# Editing a nanobody against a Nocardioides TraR/DksA regulator

The starting design is a nanobody (VHH) with no well-defined position on its target, a TraR/DksA family transcriptional regulator from Nocardioides. The structures and binding effects described here are all computed rather than measured, so they may be mistaken.

Target, possibly a single domain of the protein: MTLKPTGAQREYLDELRSELLRAAYQRTQQLTSLSPAGLDEDPVQAAHRASVRRILDQVHEALDRMDAGTYGECVACGRLLALLDLRRRPWVDCCDTCARSSV

Starting design: EVQLVESGGGLVKPGGSLRLSCAASGFTFSDYYMAWFRQAPGKEREFVSAITSNGKGGYVDSVKGRFTISRDNAKNSLYLQMNSLRAEDTAVYYCAALLKSTSSSEVILYWGQGTLVTVSS

Predicted starting complex, target first:
């Protein structure tokens, strides 16, 4: 999806980019505080770190979609995502229908 | 070795302008997002602005329209142009880089030493 037709839509995209960039650094700070200094890591901590890393990956993927001009489209079906959903979770890549589907 | 060195801080009156620079080395600068953070006395370090590898900037609301982040990949340098400065902008400003380890899944946030900006009448 491209949000370039109006100044208001461009400003909205810029706001989402700012939030994604903030999230990228905030999630990285989480990862750094969770990472062990030693070789052995508690399995519960490792699972939590993997979960935070997955969200960080989604943030980076969303930024990539902004660069490619496809941000705001469901990656599975191509339908436009709701703007309210993007405002709350700007890293989201699927519509509710596709997210609820198995596989 | 990753190194981030900030410069350009100083004393400026409200309404004034200042340009911060961050010289980066020890990694392929053009591949990574870069950021500025700041820490005011007695407060936690806070996000100010970040820029993608292709130069698209993002800002916290309190500085939007007044600050402009930019980068020069040929010079391995990150910049923050600060206009219309206010007393609340007084802080130590830090350059930050988000890097993945080349041989692991660990993501590491590197910091510069900071440069002090004081906005005072």

Numbering runs sequentially along each chain and follows no antibody scheme. Each mutant is built on and compared with the best design so far, the incumbent. Edited positions always belong to the binder.

## Mutant 1

Predicted affinity after M to F at position 34, A to K at position 35 and I to H at position 108 stands below that of the starting design. The first two edits add bulk and charge to CDR1, and the third makes CDR3 more polar. Neither design docks reliably, so contacts cannot explain the drop. The starting design stays.

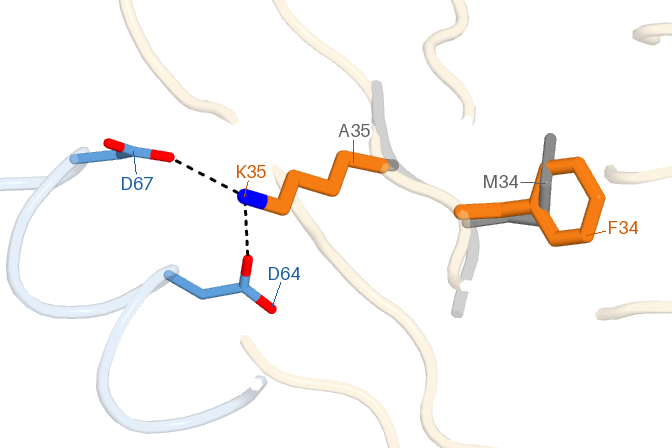
A to K at position 35 and M to F at position 34, with the old binder overlaid on the new pose, old side chains gray, new ones orange, and target D64 and D67 blue. In every panel, a dashed line is a polar contact in that particular model; the text goes by what most predictions agree on, which may be fewer bonds.

## Mutant 2

With Y to F at position 33, G to I at position 58 and Y to F at position 59, the binder is predicted to hold the target more loosely. CDR1 and CDR2 each lose a hydroxyl, and a flexible CDR2 glycine becomes a branched residue. There is still no trustworthy interface to interpret, and the edits are dropped.

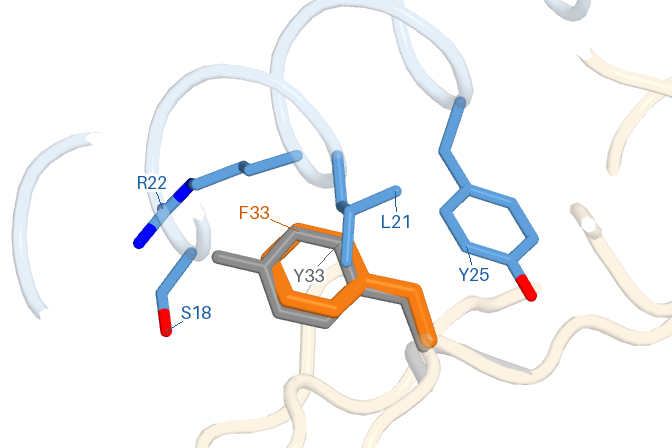
Y to F at position 33 beside target S18, L21, R22 and Y25, with the old binder overlaid on the new pose.

## Mutant 3

G to A at position 57 and I to M at position 108 are expected to raise affinity. The binder now has a defined position on the target's helices. In CDR2, A57 only grazes target R17 and L21, while M108 in CDR3 finds no consistent partner.

Such light contact does not explain the gain. Alanine may restrict the loop's backbone usefully, or flexible methionine may suit CDR3, but neither is tested alone. Both edits carry forward.

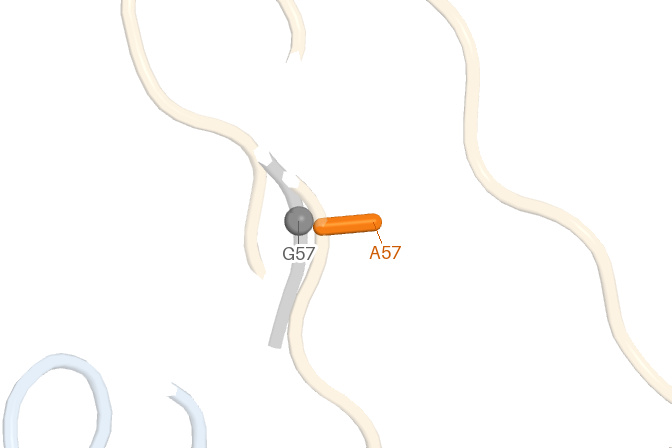
G to A at position 57, with no target residue near enough to draw.

## Mutant 4

Once L to W at position 98, T to P at position 102 and S to L at position 104 are made, the modelled interaction is weakened. In CDR3, W98 lies against target A24, Y25 and T28, as leucine does. Target R53, previously just brushed by positions 102 and 104, gains a backbone hydrogen bond with P102 and packing from L104.

Around target Y25, binder W111 comes into contact, but binder Y33 loses its backbone hydrogen bond and A35 its packing. The larger ring at 98 may shift the fit there. The incumbent stays.

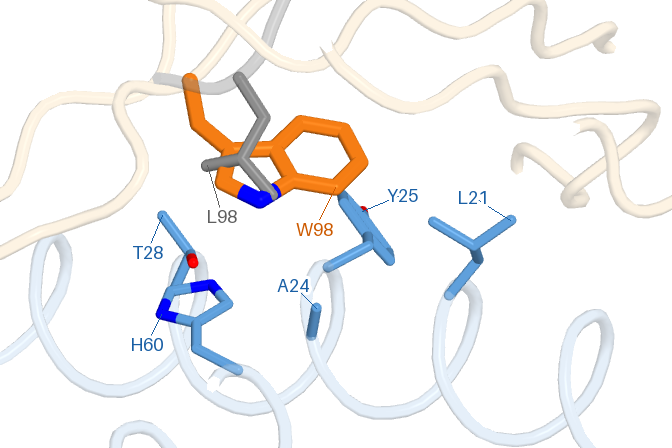
L to W at position 98 among target L21, A24, Y25, T28 and H60.

## Mutant 5

Relative to the incumbent, Y to L at position 59, L to I at position 99 and L to N at position 109 greatly weaken the predicted association. In the incumbent, Y59 has a backbone hydrogen bond with target S18, L99 has no regular partner, and L109 rests on target Y25, T28 and Q29.

The mutant cannot be placed reliably and is discarded. Polar asparagine is plausibly a poor substitute for leucine against an aromatic ring, though the other edits may contribute.

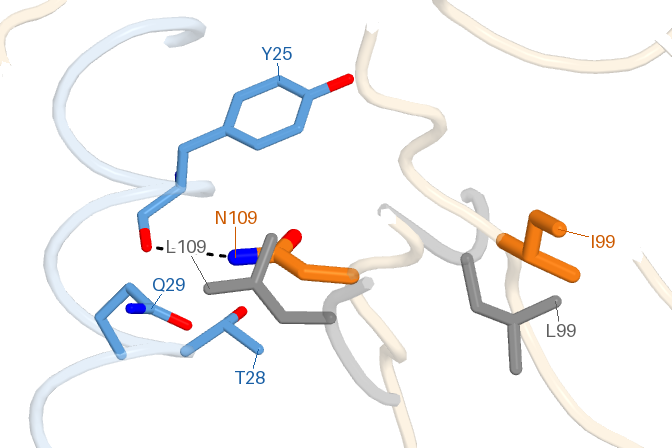
L to N at position 109 and L to I at position 99, with target Y25, T28 and Q29.

## Mutant 6

M to V at position 34, A to W at position 35 and A to I at position 97 have a strongly unfavorable computed effect on binding. All the original residues border target Y25, with A35 packed against it and the others touching lightly. Enlarging both alanines probably takes up room that the tyrosine needs. No dependable pose remains, and the incumbent stands.

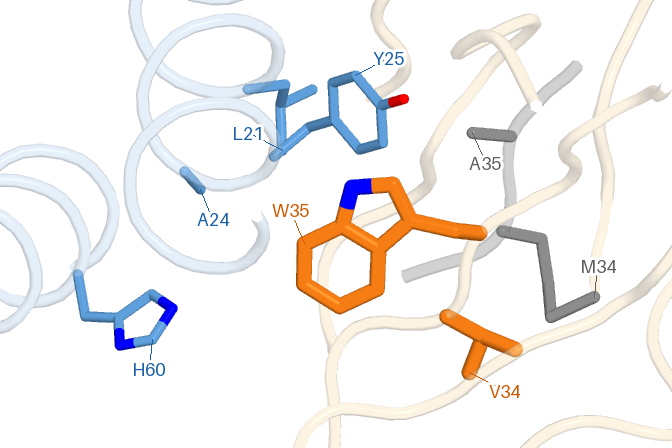
A to W at position 35 and M to V at position 34, with target L21, A24, Y25 and H60.

## Mutant 7

Predicted affinity after M to T at position 34, A to M at position 35 and L to Y at position 98 falls far below the incumbent's. Binder A35 and L98 both press against target Y25, which M34 skims. Adding bulk from CDR1 and CDR3 together could crowd that ring, although the mutant docks too uncertainly to show it. None of these edits is kept.

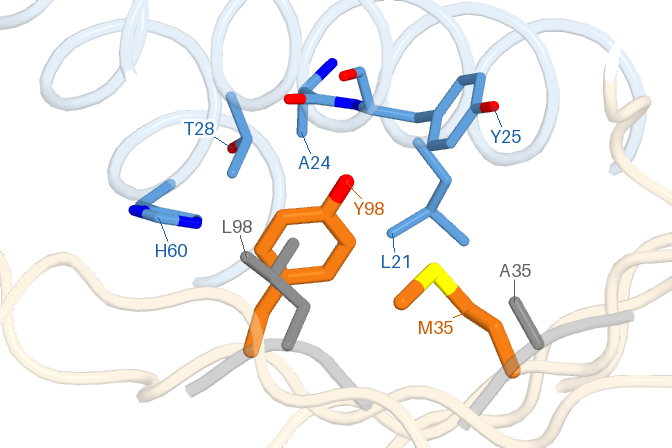
L to Y at position 98 and A to M at position 35, with target L21, A24, Y25, T28 and H60.

## Mutant 8

With A to I at position 35 and A to M at position 96, the binder is expected to bind more loosely. M96 in CDR3 packs against target Y25, which alanine hardly reaches, and binder W111 joins it. However, I35 keeps only a glancing contact, and the same tyrosine loses its packing with binder L109 and its backbone hydrogen bond with binder Y33.

The new packing apparently displaces a better arrangement, so the incumbent keeps both alanines.

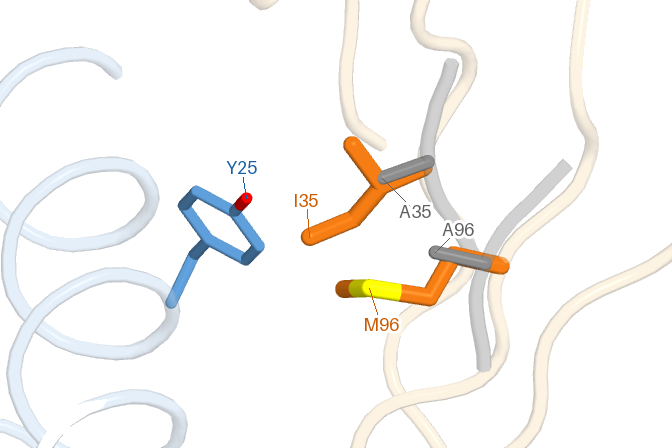
A to I at position 35 and A to M at position 96 around target Y25.

## Mutant 9

Y to W at position 33 and G to P at position 58 are expected to lower affinity sharply. The incumbent's Y33 sits against target L21, H60 and L63, besides its backbone bond with Y25, while G58 skims target S18 and L21.

Tryptophan may be too large for that site, and proline may forbid a backbone shape that glycine allows. Either could account for the loss of a defined pose. Both edits are dropped.

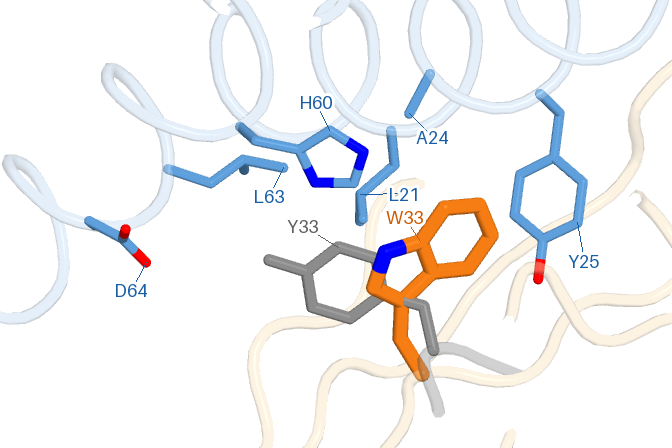
Y to W at position 33, overlaid on the earlier pose, with target L21, A24, Y25, H60, L63 and D64.

## Mutant 10

Once Y to Q at position 33, G to R at position 58 and L to F at position 99 are made, the predicted interaction is severely undermined. Glutamine lacks the ring that Y33 lays against target L21, H60 and L63. Arginine adds bulk and charge where G58 approaches the helix, while L99 has no stable target contact to lose.

Lost aromatic packing is a reasonable guess, but the mutant's placement is too uncertain to check. The incumbent remains.

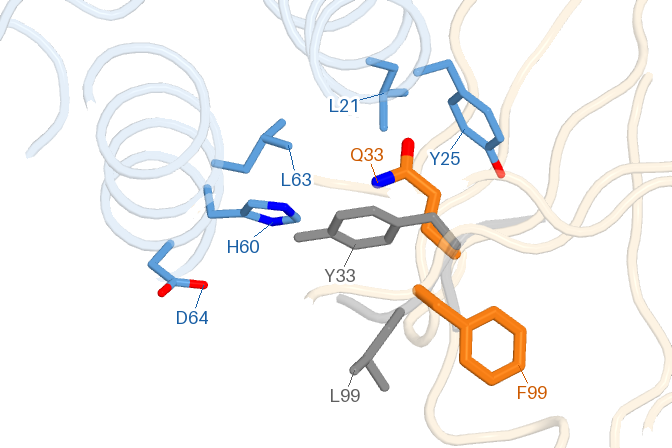
Y to Q at position 33 and L to F at position 99, overlaid on the earlier pose, with target L21, Y25, H60, L63 and D64.

## Mutant 11

Relative to the incumbent, Y to V at position 33, A to Y at position 35 and A to I at position 50 greatly weaken the modelled association. Valine probably cannot span the surface Y33 covers. Meanwhile, binder A35 and A50 already reach target Y25 and L21, respectively, so larger residues may hold the helix away. The mutant has no convincing docked position and is set aside.

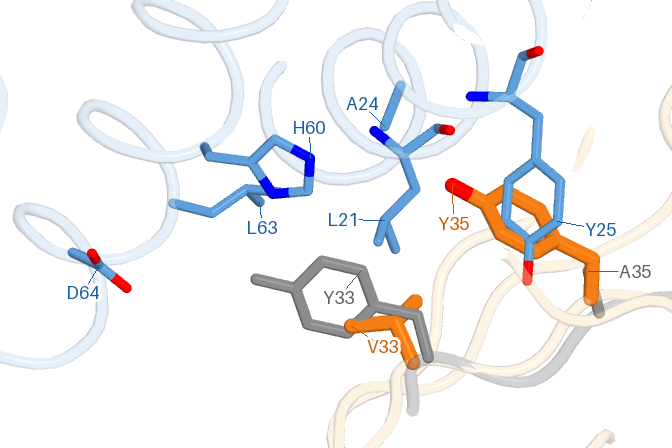
Y to V at position 33 and A to Y at position 35, overlaid on the earlier pose, with target L21, Y25, H60 and L63.

## Mutant 12

T to I at position 52 and V to H at position 107 are computed to be unfavorable for binding. In CDR2, I52 turns a light touch on target L21 into packing, while position 107 has no lasting target contact before or after.

Binder K56 now sits close to target R17. Repulsion between these positive charges, or loss of the threonine hydroxyl, may outweigh the added hydrophobic contact. The incumbent is unchanged.

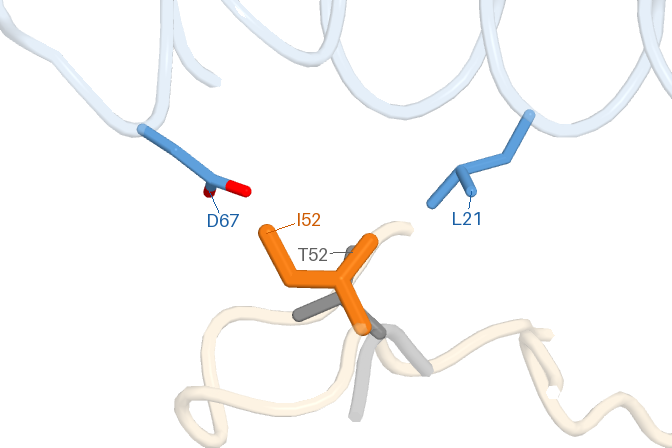
T to I at position 52 with target L21 and D67.

## Mutant 13

Expected affinity after S to T at position 103, V to L at position 107 and L to F at position 109 stands far below the incumbent's. Of these CDR3 residues, only L109 is well engaged beforehand, against target Y25, T28 and Q29. S103 brushes target R53, and V107 has no steady partner.

Enlarging all three may reshape the loop, but without a reliable pose the cause stays open. The edits are discarded.

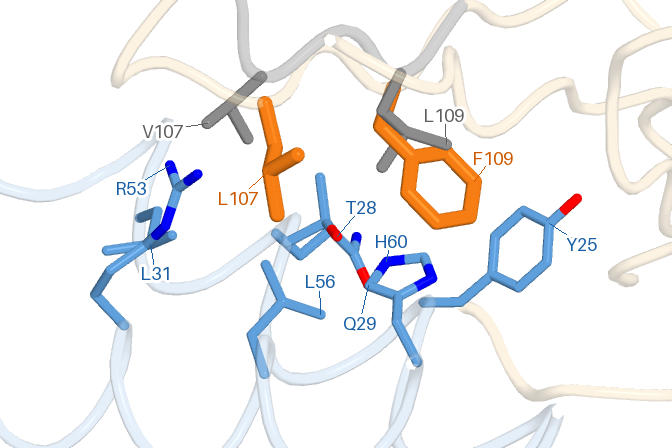
L to F at position 109 and V to L at position 107, overlaid on the earlier pose, with target Y25, T28, Q29, L31 and R53.

## Mutant 14

With K to L at position 100 and L to F at position 109, the binder is predicted to grip less tightly. L100 packs against target L56 and H60, where lysine only grazes H60, and binder S101 gains a backbone hydrogen bond with target R53. F109 keeps leucine's partners, target Y25, T28 and Q29.

The visible cost is that binder Y33 no longer packs against target H60, suggesting that CDR3 gains contact at CDR1's expense. The incumbent holds.

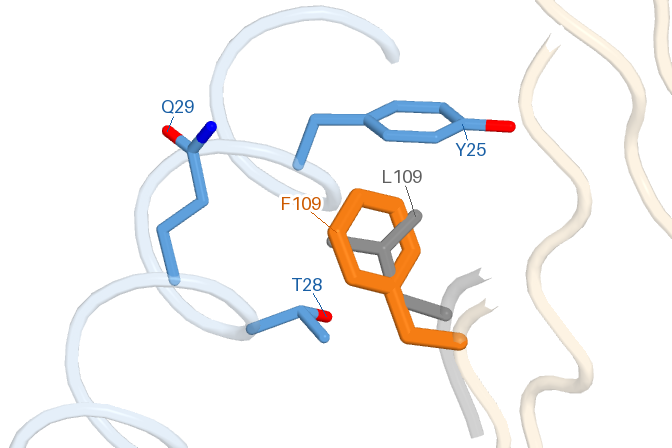
L to F at position 109 beside target Y25, T28 and Q29.

## Mutant 15

K to G at position 56, L to I at position 98 and S to T at position 101 are expected to raise affinity. Position 56 still skims target R17 and L21, but no longer brings a positive charge near the arginine. I98 keeps target Y25 and T28 while releasing A24, and T101, like serine, just reaches target H60.

Elsewhere, binder T102 now packs against target R53 and L56 and hydrogen bonds to D57, although binder Y33 loses its packing with target L21. Less repulsion and a better seated CDR3 are both plausible explanations. All three edits carry forward.

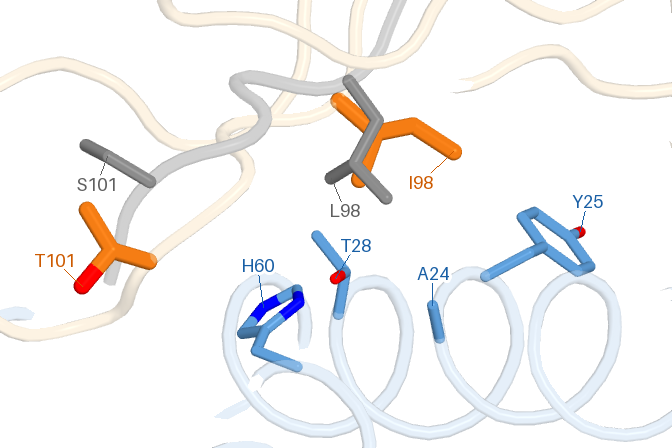
L to I at position 98 and S to T at position 101, with target A24, Y25, T28 and H60.

## Mutant 16

Once S to T at position 53, N to S at position 54 and Y to W at position 59 are made, the predicted interaction is strengthened. Within CDR2, position 53 has no consistent target contact either way. S54 stays against target D67 but lacks asparagine's hydrogen bond. W59 retains the backbone bond with target S18 and adds packing against D14, and binder Y33 picks up target A24.

Tryptophan's broader ring may help by covering more of the helix, though its effect is not isolated. All three edits are kept.

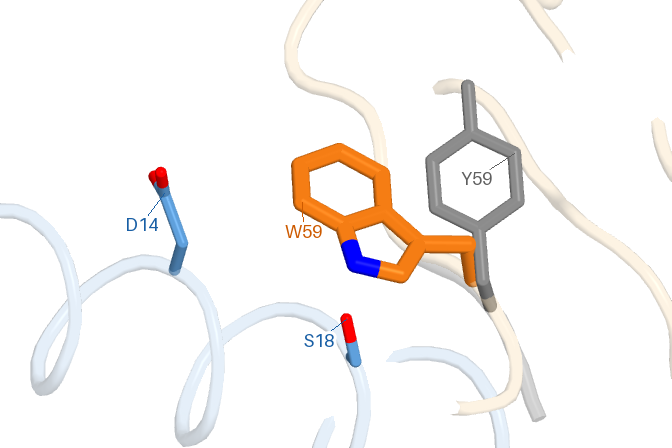
Y to W at position 59 with target D14 and S18.

## What this target wants from a binder

Mutant 16 is the best design overall, combining its own edits with those of mutants 3 and 15. Its predicted binding is far better than the starting design's, with moderate confidence in the modelled interface.

Final design: EVQLVESGGGLVKPGGSLRLSCAASGFTFSDYYMAWFRQAPGKEREFVSAITTSGGAGWVDSVKGRFTISRDNAKNSLYLQMNSLRAEDTAVYYCAAILKTTSSSEVMLYWGQGTLVTVSS

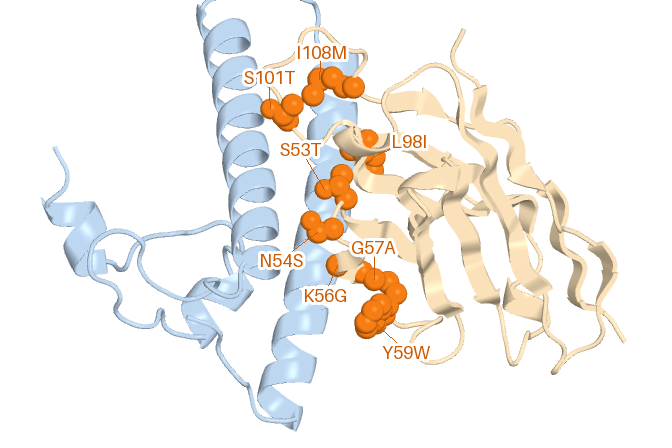
The final complex, with the target pale blue, the binder pale orange and side chains that differ from the start as orange spheres.

The predictions favor a close hydrophobic fit around target Y25, supplied by binder I98 and L109 with framework F37 and W111. Nearby, binder A50 meets target L21, and binder F47 meets target R22. Binder M108, initially without a steady partner, ends up against target T28, L31 and T32. Tyrosine is favored at binder position 33, where it spans target A24, H60 and L63.

Around that center, the models favor small hydroxyl-bearing residues facing aspartates: binder T52 hydrogen bonds to target D67, and binder T102 to target D57. A broad aromatic at binder position 59 covers target D14, binder K64 forms a salt bridge with target E11, and binder K100 has a backbone hydrogen bond with target H60.

Because every edit arrives with others, advice on single positions is inference. Still, the predictions favor keeping binder Y33, A35 and G58, using aliphatic residues at 98 and 109, and avoiding positive charge near target R17. They also argue against extra bulk around target Y25, where new packing can cost contacts the binder already has.